Student: The target is the archaeal large ribosomal subunit protein uL29: MAKSTAELRGLSVPELEGRLVEIKSDLARERALIASGTRAEKPSKIRGMRRMVARILTIISNKKAGVKVLK

The starting binder is a nanobody: DVQLVESGGGLVQPGGSLRLSCAASGRTSSRNTMGWFRQAPGKEREFVVAIDRRGRTNDAVSLEGRFTISRDNAKNTVYLQINSLRPEDTAVYYCASIELLFGPYFTGPDDWDYWGQGTLVTVSS

Predicted structure:
């Protein structure tokens, strides 16, 4: 099993926001290359990027909620 | 657009070490994540380790940290240091690249954009 969500949960909200910008940029570029015909679509890659966006947003939301709650 | 050439494979003894190299040429970008996969006989290609251009890494936990990737961006080259080799590490090792800033977390071989020809590592028993 590769390192994944545990590492992201250790990041600050600003760091997570930076990572979110990265994955959104990746998604936008991949879609543009597919639309121009430069790259064949890989549905699993697109789904993976969407899942990573959602995961980062959830972690950010949990951290913001967790500031109000001890532990 | 990107060509990947592996080198450094060979026959090694159990407990030994080996260093593989992968040189990338052609059109590369700041999104270039490079990594290593391997395929043992009769098995599917599996993720080993990856590194992005900022040095962020992800490695397969099952390999117990025995596989270390490093990167020389000036030479467009990555290296795989394999330590404490075991007979089950016998495989063809493939260099690959994926054009994503978040690339090290994409461990499925079908997601990767470019592939090298592979280099054989044989660990004698």

Where do they meet?

Tutor: Mostly along the target's helices, where greasy Ile23, Met49 and Met52 lie among acidic Glu7, Glu22 and Asp26 and basic Lys3, Arg19 and Lys45. A target loop adds Arg39 and Lys42. Numbering runs sequentially along each chain, not by an antibody scheme. Every structure and outcome here is predicted, and none is measured.

Student: The first trial is I98W+Y105P. In the binder's CDR3, Ile98 rests against target Lys45, while Tyr105 touches target Ser4 and hydrogen-bonds to Glu7. Better binder, worse, or equivalent?

Tutor: Far worse, by prediction, so the start remains the incumbent, our best design so far. No reliable pose emerges. Tryptophan may crowd the site, or proline may distort the loop.

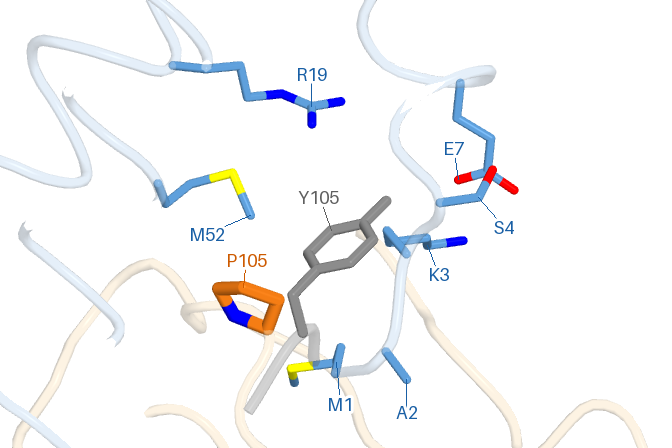
Y105P near target Ser4 and Glu7, with the old side chain gray, the new one orange and target residues blue. Here and below, any dashes link polar atoms that lie close in one sampled model; some don't hold up in repeat predictions, and the text doesn't count them.

Student: Binder Asn32, in CDR1, has no steady contact; Leu101, in CDR3, lies against target Glu22 and Asp26. True or false: N32Y+L101H would favor binding.

Tutor: False; predicted binding is about the same, and the incumbent stays. Tyr32 finds no steady partner either. His101 adds a hydrogen bond to target Asp26, but binder Phe102 loses its backbone bond there, perhaps offsetting the gain.

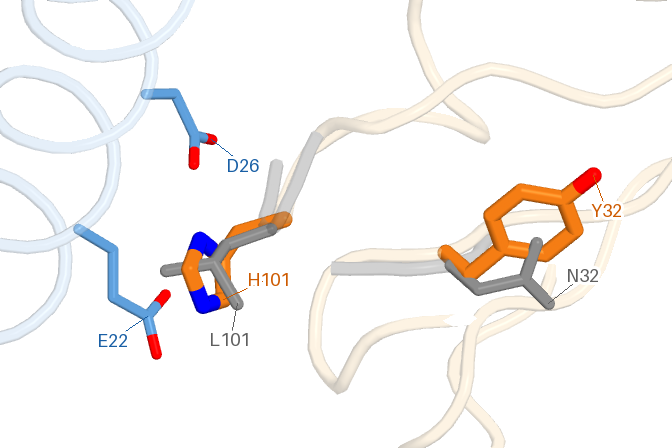
L101H and N32Y, with target Glu22 and Asp26.

Student: L101N+D111M changes that leucine and CDR3's Asp111, which hydrogen-bonds to target Ser44 and the Lys45 backbone. What happens to complex formation?

Tutor: It is predicted to be essentially unaffected, and neither swap is kept. Asn101 retains only a backbone bond to target Asp26, and Met111 leans on target Lys45 and Gly48. New salt bridges from binder Glu99 to target Arg29 and Arg39 may compensate for lost contacts.

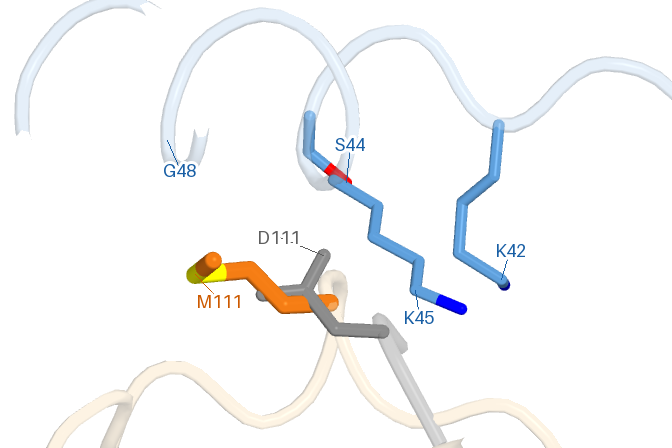
D111M beside target Ser44, Lys45 and Gly48.

Student: Characterise L101P+Y105G, which replaces the leucine on target Glu22 and Asp26 and the tyrosine on target Ser4 and Glu7.

Tutor: Greatly impaired predicted binding, with no dependable pose. Proline restricts the backbone, while glycine loosens it and removes a ring; either could unsettle CDR3.

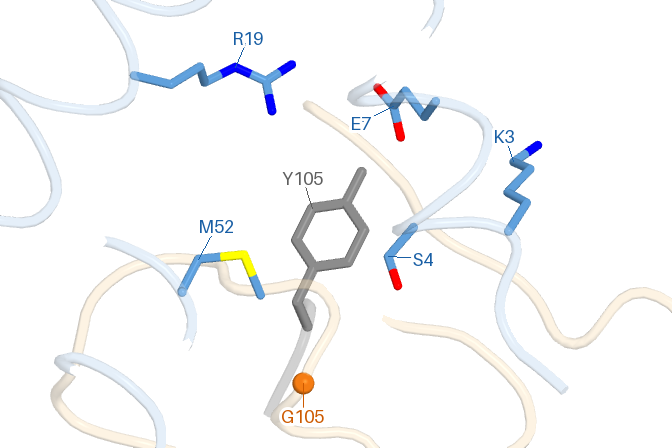
Y105G near target Lys3, Ser4 and Glu7.

Student: CDR1's Arg31 touches target Ser25 and Arg29 and salt-bridges Asp26. CDR2's Asp59 pairs with target Lys3. Does R31L+D59Y cost us anything?

Tutor: Yes, predicted binding drops. Leu31 has no steady contact, and Tyr59 makes only a backbone bond to target Lys3. Losing those charge pairs probably matters, though their shares can't be separated.

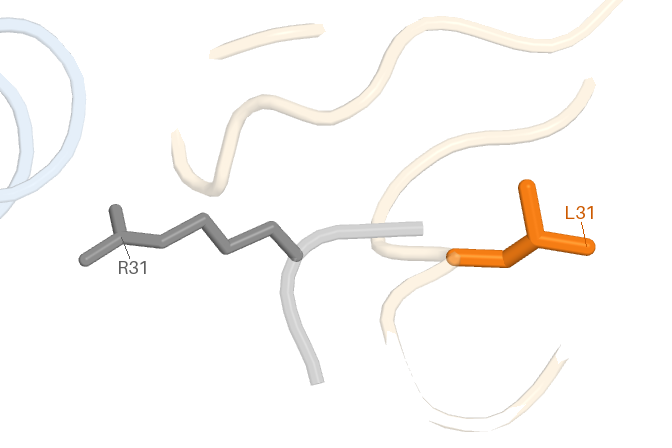
R31L, with the old binder laid onto the new pose and no target residue close enough to draw.

Student: R31I+F102L replaces that arginine and CDR3's Phe102, which nestles against target Arg19, Ile23, Met52 and Ile56. Stronger or weaker than the incumbent?

Tutor: Much weaker, as modelled. Ile31 loses the arginine's contacts, and Leu102 no longer reaches target Met52 or Ile56. Leucine may be too small for this greasy patch, although either swap could contribute.

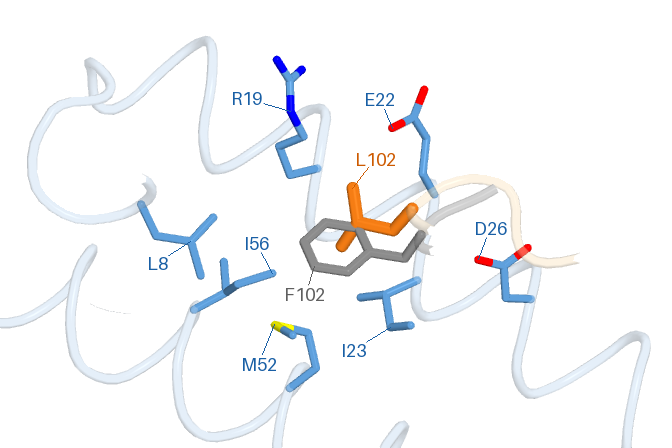
F102L among target Arg19, Ile23, Met52 and Ile56.

Student: Evaluate R54K+R56S, in CDR2. Binder Arg54 only grazes target Glu22; Arg56 salt-bridges it but lies against the target's positive Arg19.

Tutor: A better binder by prediction, and the new incumbent. Lys54 takes over the bridge to target Glu22, and Ser56 hydrogen-bonds to target Glu7. Binder Asp52 now pairs with target Arg19, and binder Glu99 with target Arg39. Less positive crowding may help, though Lys54 also sits near Arg19.

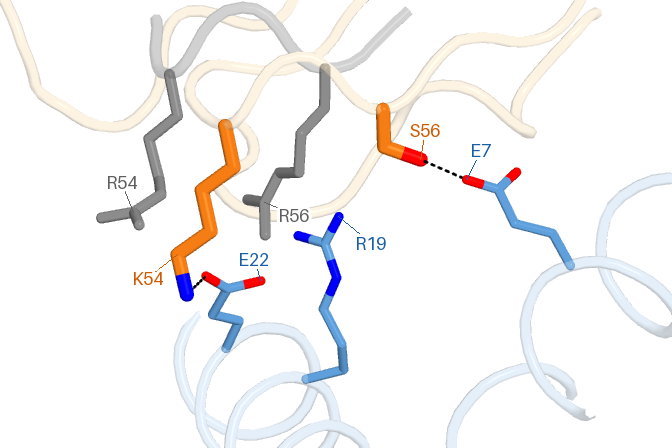
R54K and R56S with target Glu7, Arg19 and Glu22.

Student: R31L+F106W removes the arginine on target Asp26 and enlarges CDR3's Phe106, which covers target Lys45, Gly48 and Met49. True or false: this would favor binding.

Tutor: False; it is predicted to disfavor binding strongly, and no convincing pose appears. Tryptophan may not fit over the helix, but R31L was also part of an earlier loss.

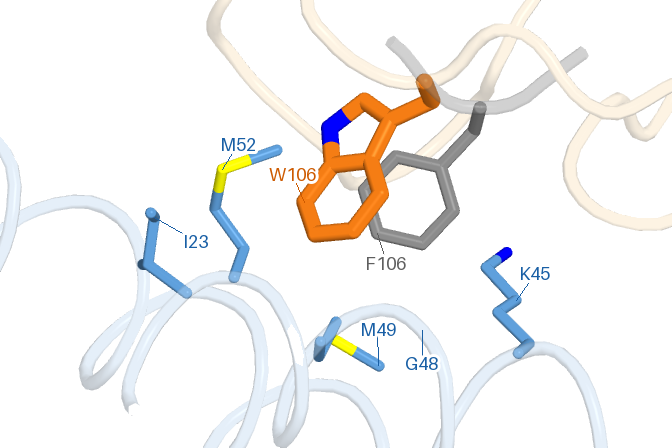
F106W near target Lys45, Gly48 and Met49.

Student: Predict how L101H+G108N affects complex formation. Binder Leu101 still lies on target Glu22 and Asp26, and CDR3's Gly108 has no steady contact.

Tutor: Complex formation is predicted to be favored, so both swaps join the incumbent. His101 keeps the packing and adds a hydrogen bond to target Asp26, while Asn108 brushes target Ser44. A polar ring plausibly suits this acidic spot, but L101H brought no gain alongside N32Y, so it can't take sole credit.

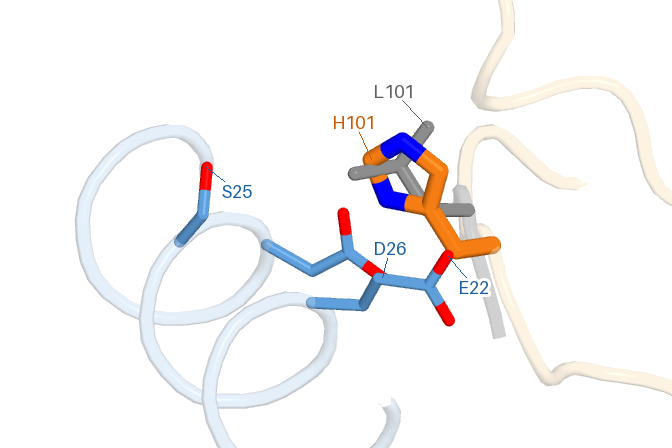
L101H beside target Glu22, Ser25 and Asp26.

Student: Characterise D52Y+F106R. CDR2's Asp52 pairs with target Arg19, and binder Phe106 covers target Gly48 and Met49.

Tutor: Severely impaired binding is predicted, without a trustworthy pose. Tyrosine cannot preserve the salt bridge, and arginine brings charge to a nonpolar surface; both are plausible causes.

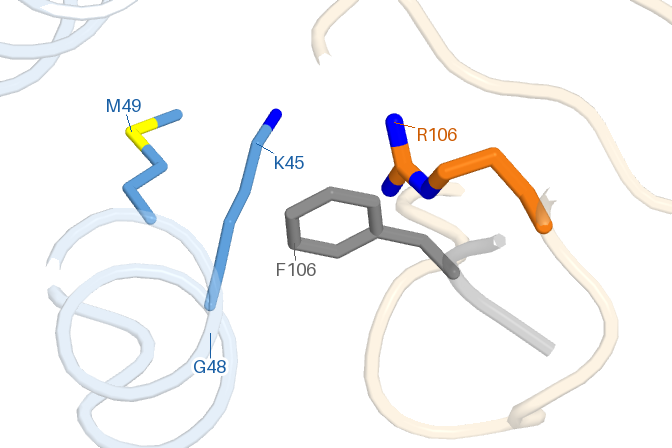
F106R near target Lys45, Gly48 and Met49.

Student: Does H101N+F106L cost anything? It replaces the histidine bonded to target Asp26 and the ring over target Gly48 and Met49.

Tutor: Yes, a great deal of predicted binding. Asn101 loses the extra hydrogen bond, and Leu106 touches target Gly48 but misses Met49. Asparagine at 101 was tolerated in an earlier pair, so suspicion leans toward the lost phenyl ring.

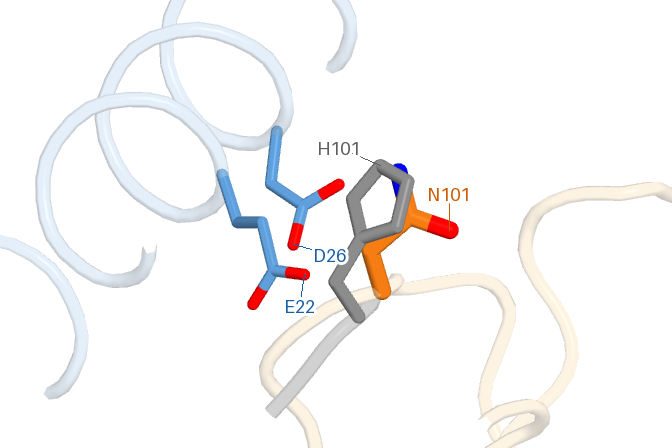
H101N beside target Glu22 and Asp26.

Student: F106Y+D113L alters that same ring and CDR3's Asp113, which salt-bridges target Arg39, Lys42 and Lys45. Stronger or weaker?

Tutor: Far weaker in the predictions, with no settled pose. Leucine cannot balance that basic cluster, and tyrosine's hydroxyl may be awkward to bury.

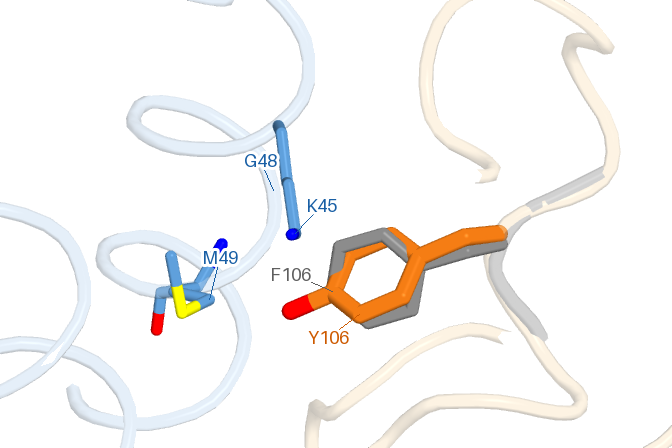
F106Y laid onto the earlier design's pose, with target Lys45, Gly48 and Met49.

Student: Evaluate Y105F+W112F. Binder Tyr105 now touches target Lys3 and Ser4 and hydrogen-bonds to Glu7; CDR3's Trp112 makes a backbone bond to target Lys42.

Tutor: A far worse binder, as computed. The pose shifts: Phe105 touches only target Lys3, Phe112 scarcely reaches target Lys42, and binder Arg31 loses its grip. A backbone bond needn't depend on the side chain, so the tryptophan may instead support the loop's shape.

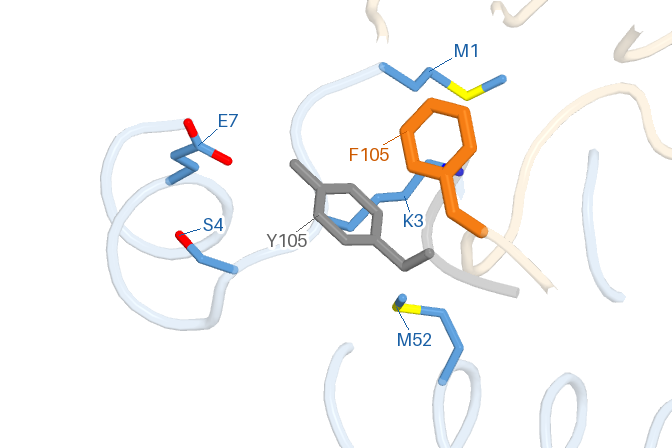
Y105F with target Lys3, Ser4 and Glu7.

Student: Y105F+D110E pairs the same tyrosine swap with one at CDR3's Asp110, which just grazes target Lys42. True or false: it would favor binding.

Tutor: True, by prediction, and it becomes the incumbent. Phe105 lies against target Lys3, Ser4 and Glu7 without the hydrogen bond, and Glu110 still only grazes target Lys42. Binder Asn58 and Val61 gain contacts with target Lys3, which may help. The hydroxyl looks dispensable here, pointing to W112F in the previous loss.

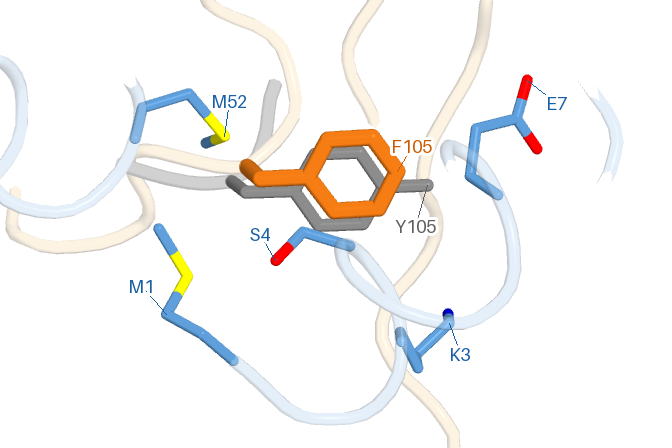
Y105F beside target Lys3, Ser4 and Glu7.

Student: CDR2's Asn58 now hydrogen-bonds to target Lys3, which binder Phe105 also touches. What does N58F+F105I do to complex formation?

Tutor: It is predicted to be strongly disfavored. Phe58 rests on target Lys3 without that bond, Ile105 merely brushes target Met1 and Ala2, and binder Arg31 loses contacts too. Branched isoleucine may be a poor substitute for a flat ring.

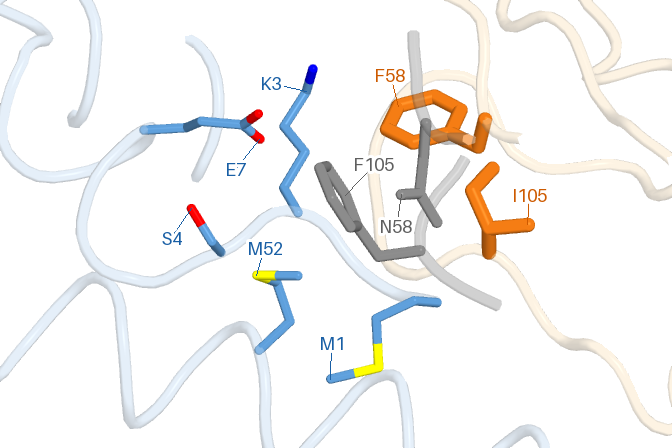
N58F and F105I near target Met1, Lys3, Ser4 and Glu7.

Student: Characterise F102Y+W112K. Binder Phe102 sits among target Leu8, Arg19, Ile23 and Met52, and Trp112 has its backbone bond to target Lys42.

Tutor: Heavily impaired predicted binding, and no pose to rely on. A hydroxyl may not suit the greasy patch, and lysine may remove whatever support tryptophan gives the loop.

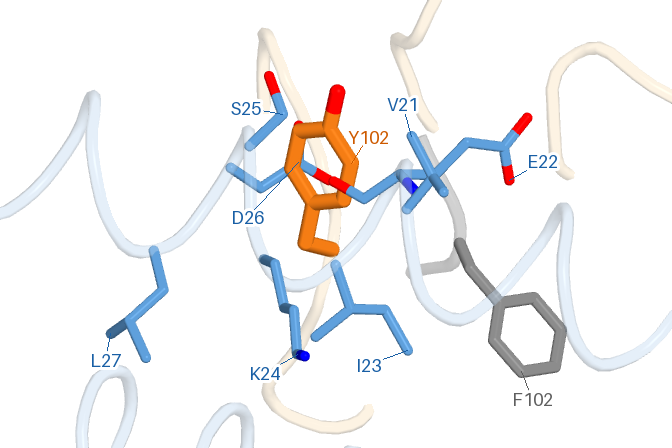
F102Y laid onto the earlier design's pose, with target Glu22, Ile23 and Asp26.

Student: Does R31G+L100D cost anything? Binder Arg31 pairs with target Asp26, and CDR3's Leu100 touches target Asp26, Lys45 and Met49.

Tutor: Yes, predicted binding falls sharply, and the pose is uncertain. Glycine gives up the salt bridge, while aspartate probably sacrifices packing and repels target Asp26.

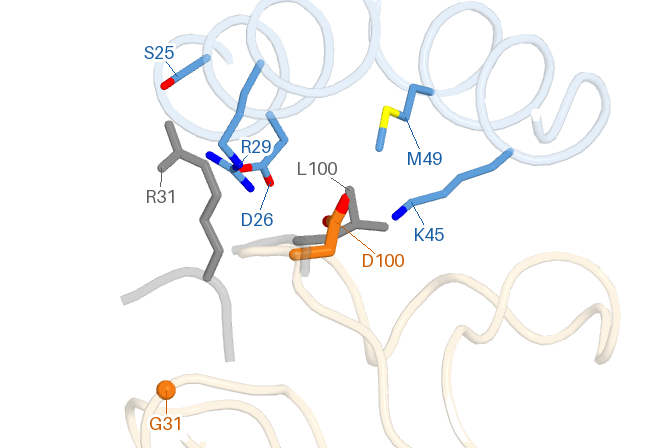
R31G and L100D with target Asp26, Arg29, Lys45 and Met49.

Student: Which design comes out best?

Tutor: The incumbent carrying R54K+R56S+L101H+Y105F+G108N+D110E, predicted to bind far better than the start: DVQLVESGGGLVQPGGSLRLSCAASGRTSSRNTMGWFRQAPGKEREFVVAIDRKGSTNDAVSLEGRFTISRDNAKNTVYLQINSLRPEDTAVYYCASIELHFGPFFTNPEDWDYWGQGTLVTVSS

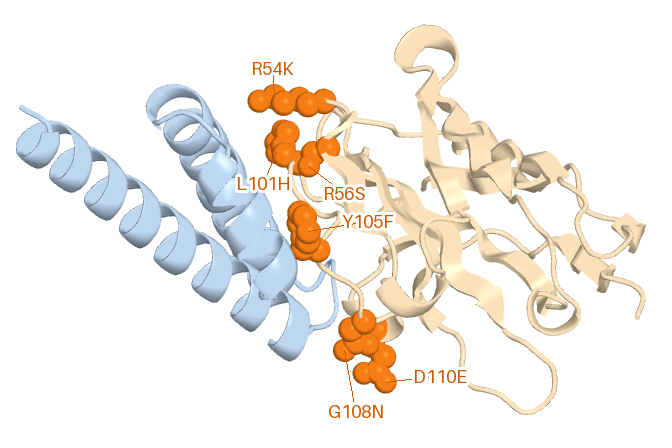
The whole final complex, with the target pale blue, the binder pale orange and side chains that differ from the start as orange spheres.

Student: What does this target want from a binder?

Tutor: The predictions favor a nonpolar CDR3 core: Leu100 against target Met49, Phe102 against target Ile23 and Met52, Phe106 over target Gly48 and Met49, and an aromatic ring at 105 along target Lys3, Ser4 and Glu7.

Around it, they favor matched charges and hydrogen bonds. Binder Arg31, Lys54 and His101 meet the target's acidic Glu22 and Asp26. Binder Asp52 pairs with target Arg19, while binder Glu99 and Asp113 serve target Arg29, Arg39, Lys42 and Lys45. The binder's small polar Ser56, Asn58 and Asp59 engage target Glu7 and Lys3.

They disfavor variants that replace binder Phe102, Phe106 or Trp112, remove the aromatic ring at 105, strip the charge from 31 or 113, or put an acid at 100. Because the swaps come in pairs, each single-position preference remains an inference.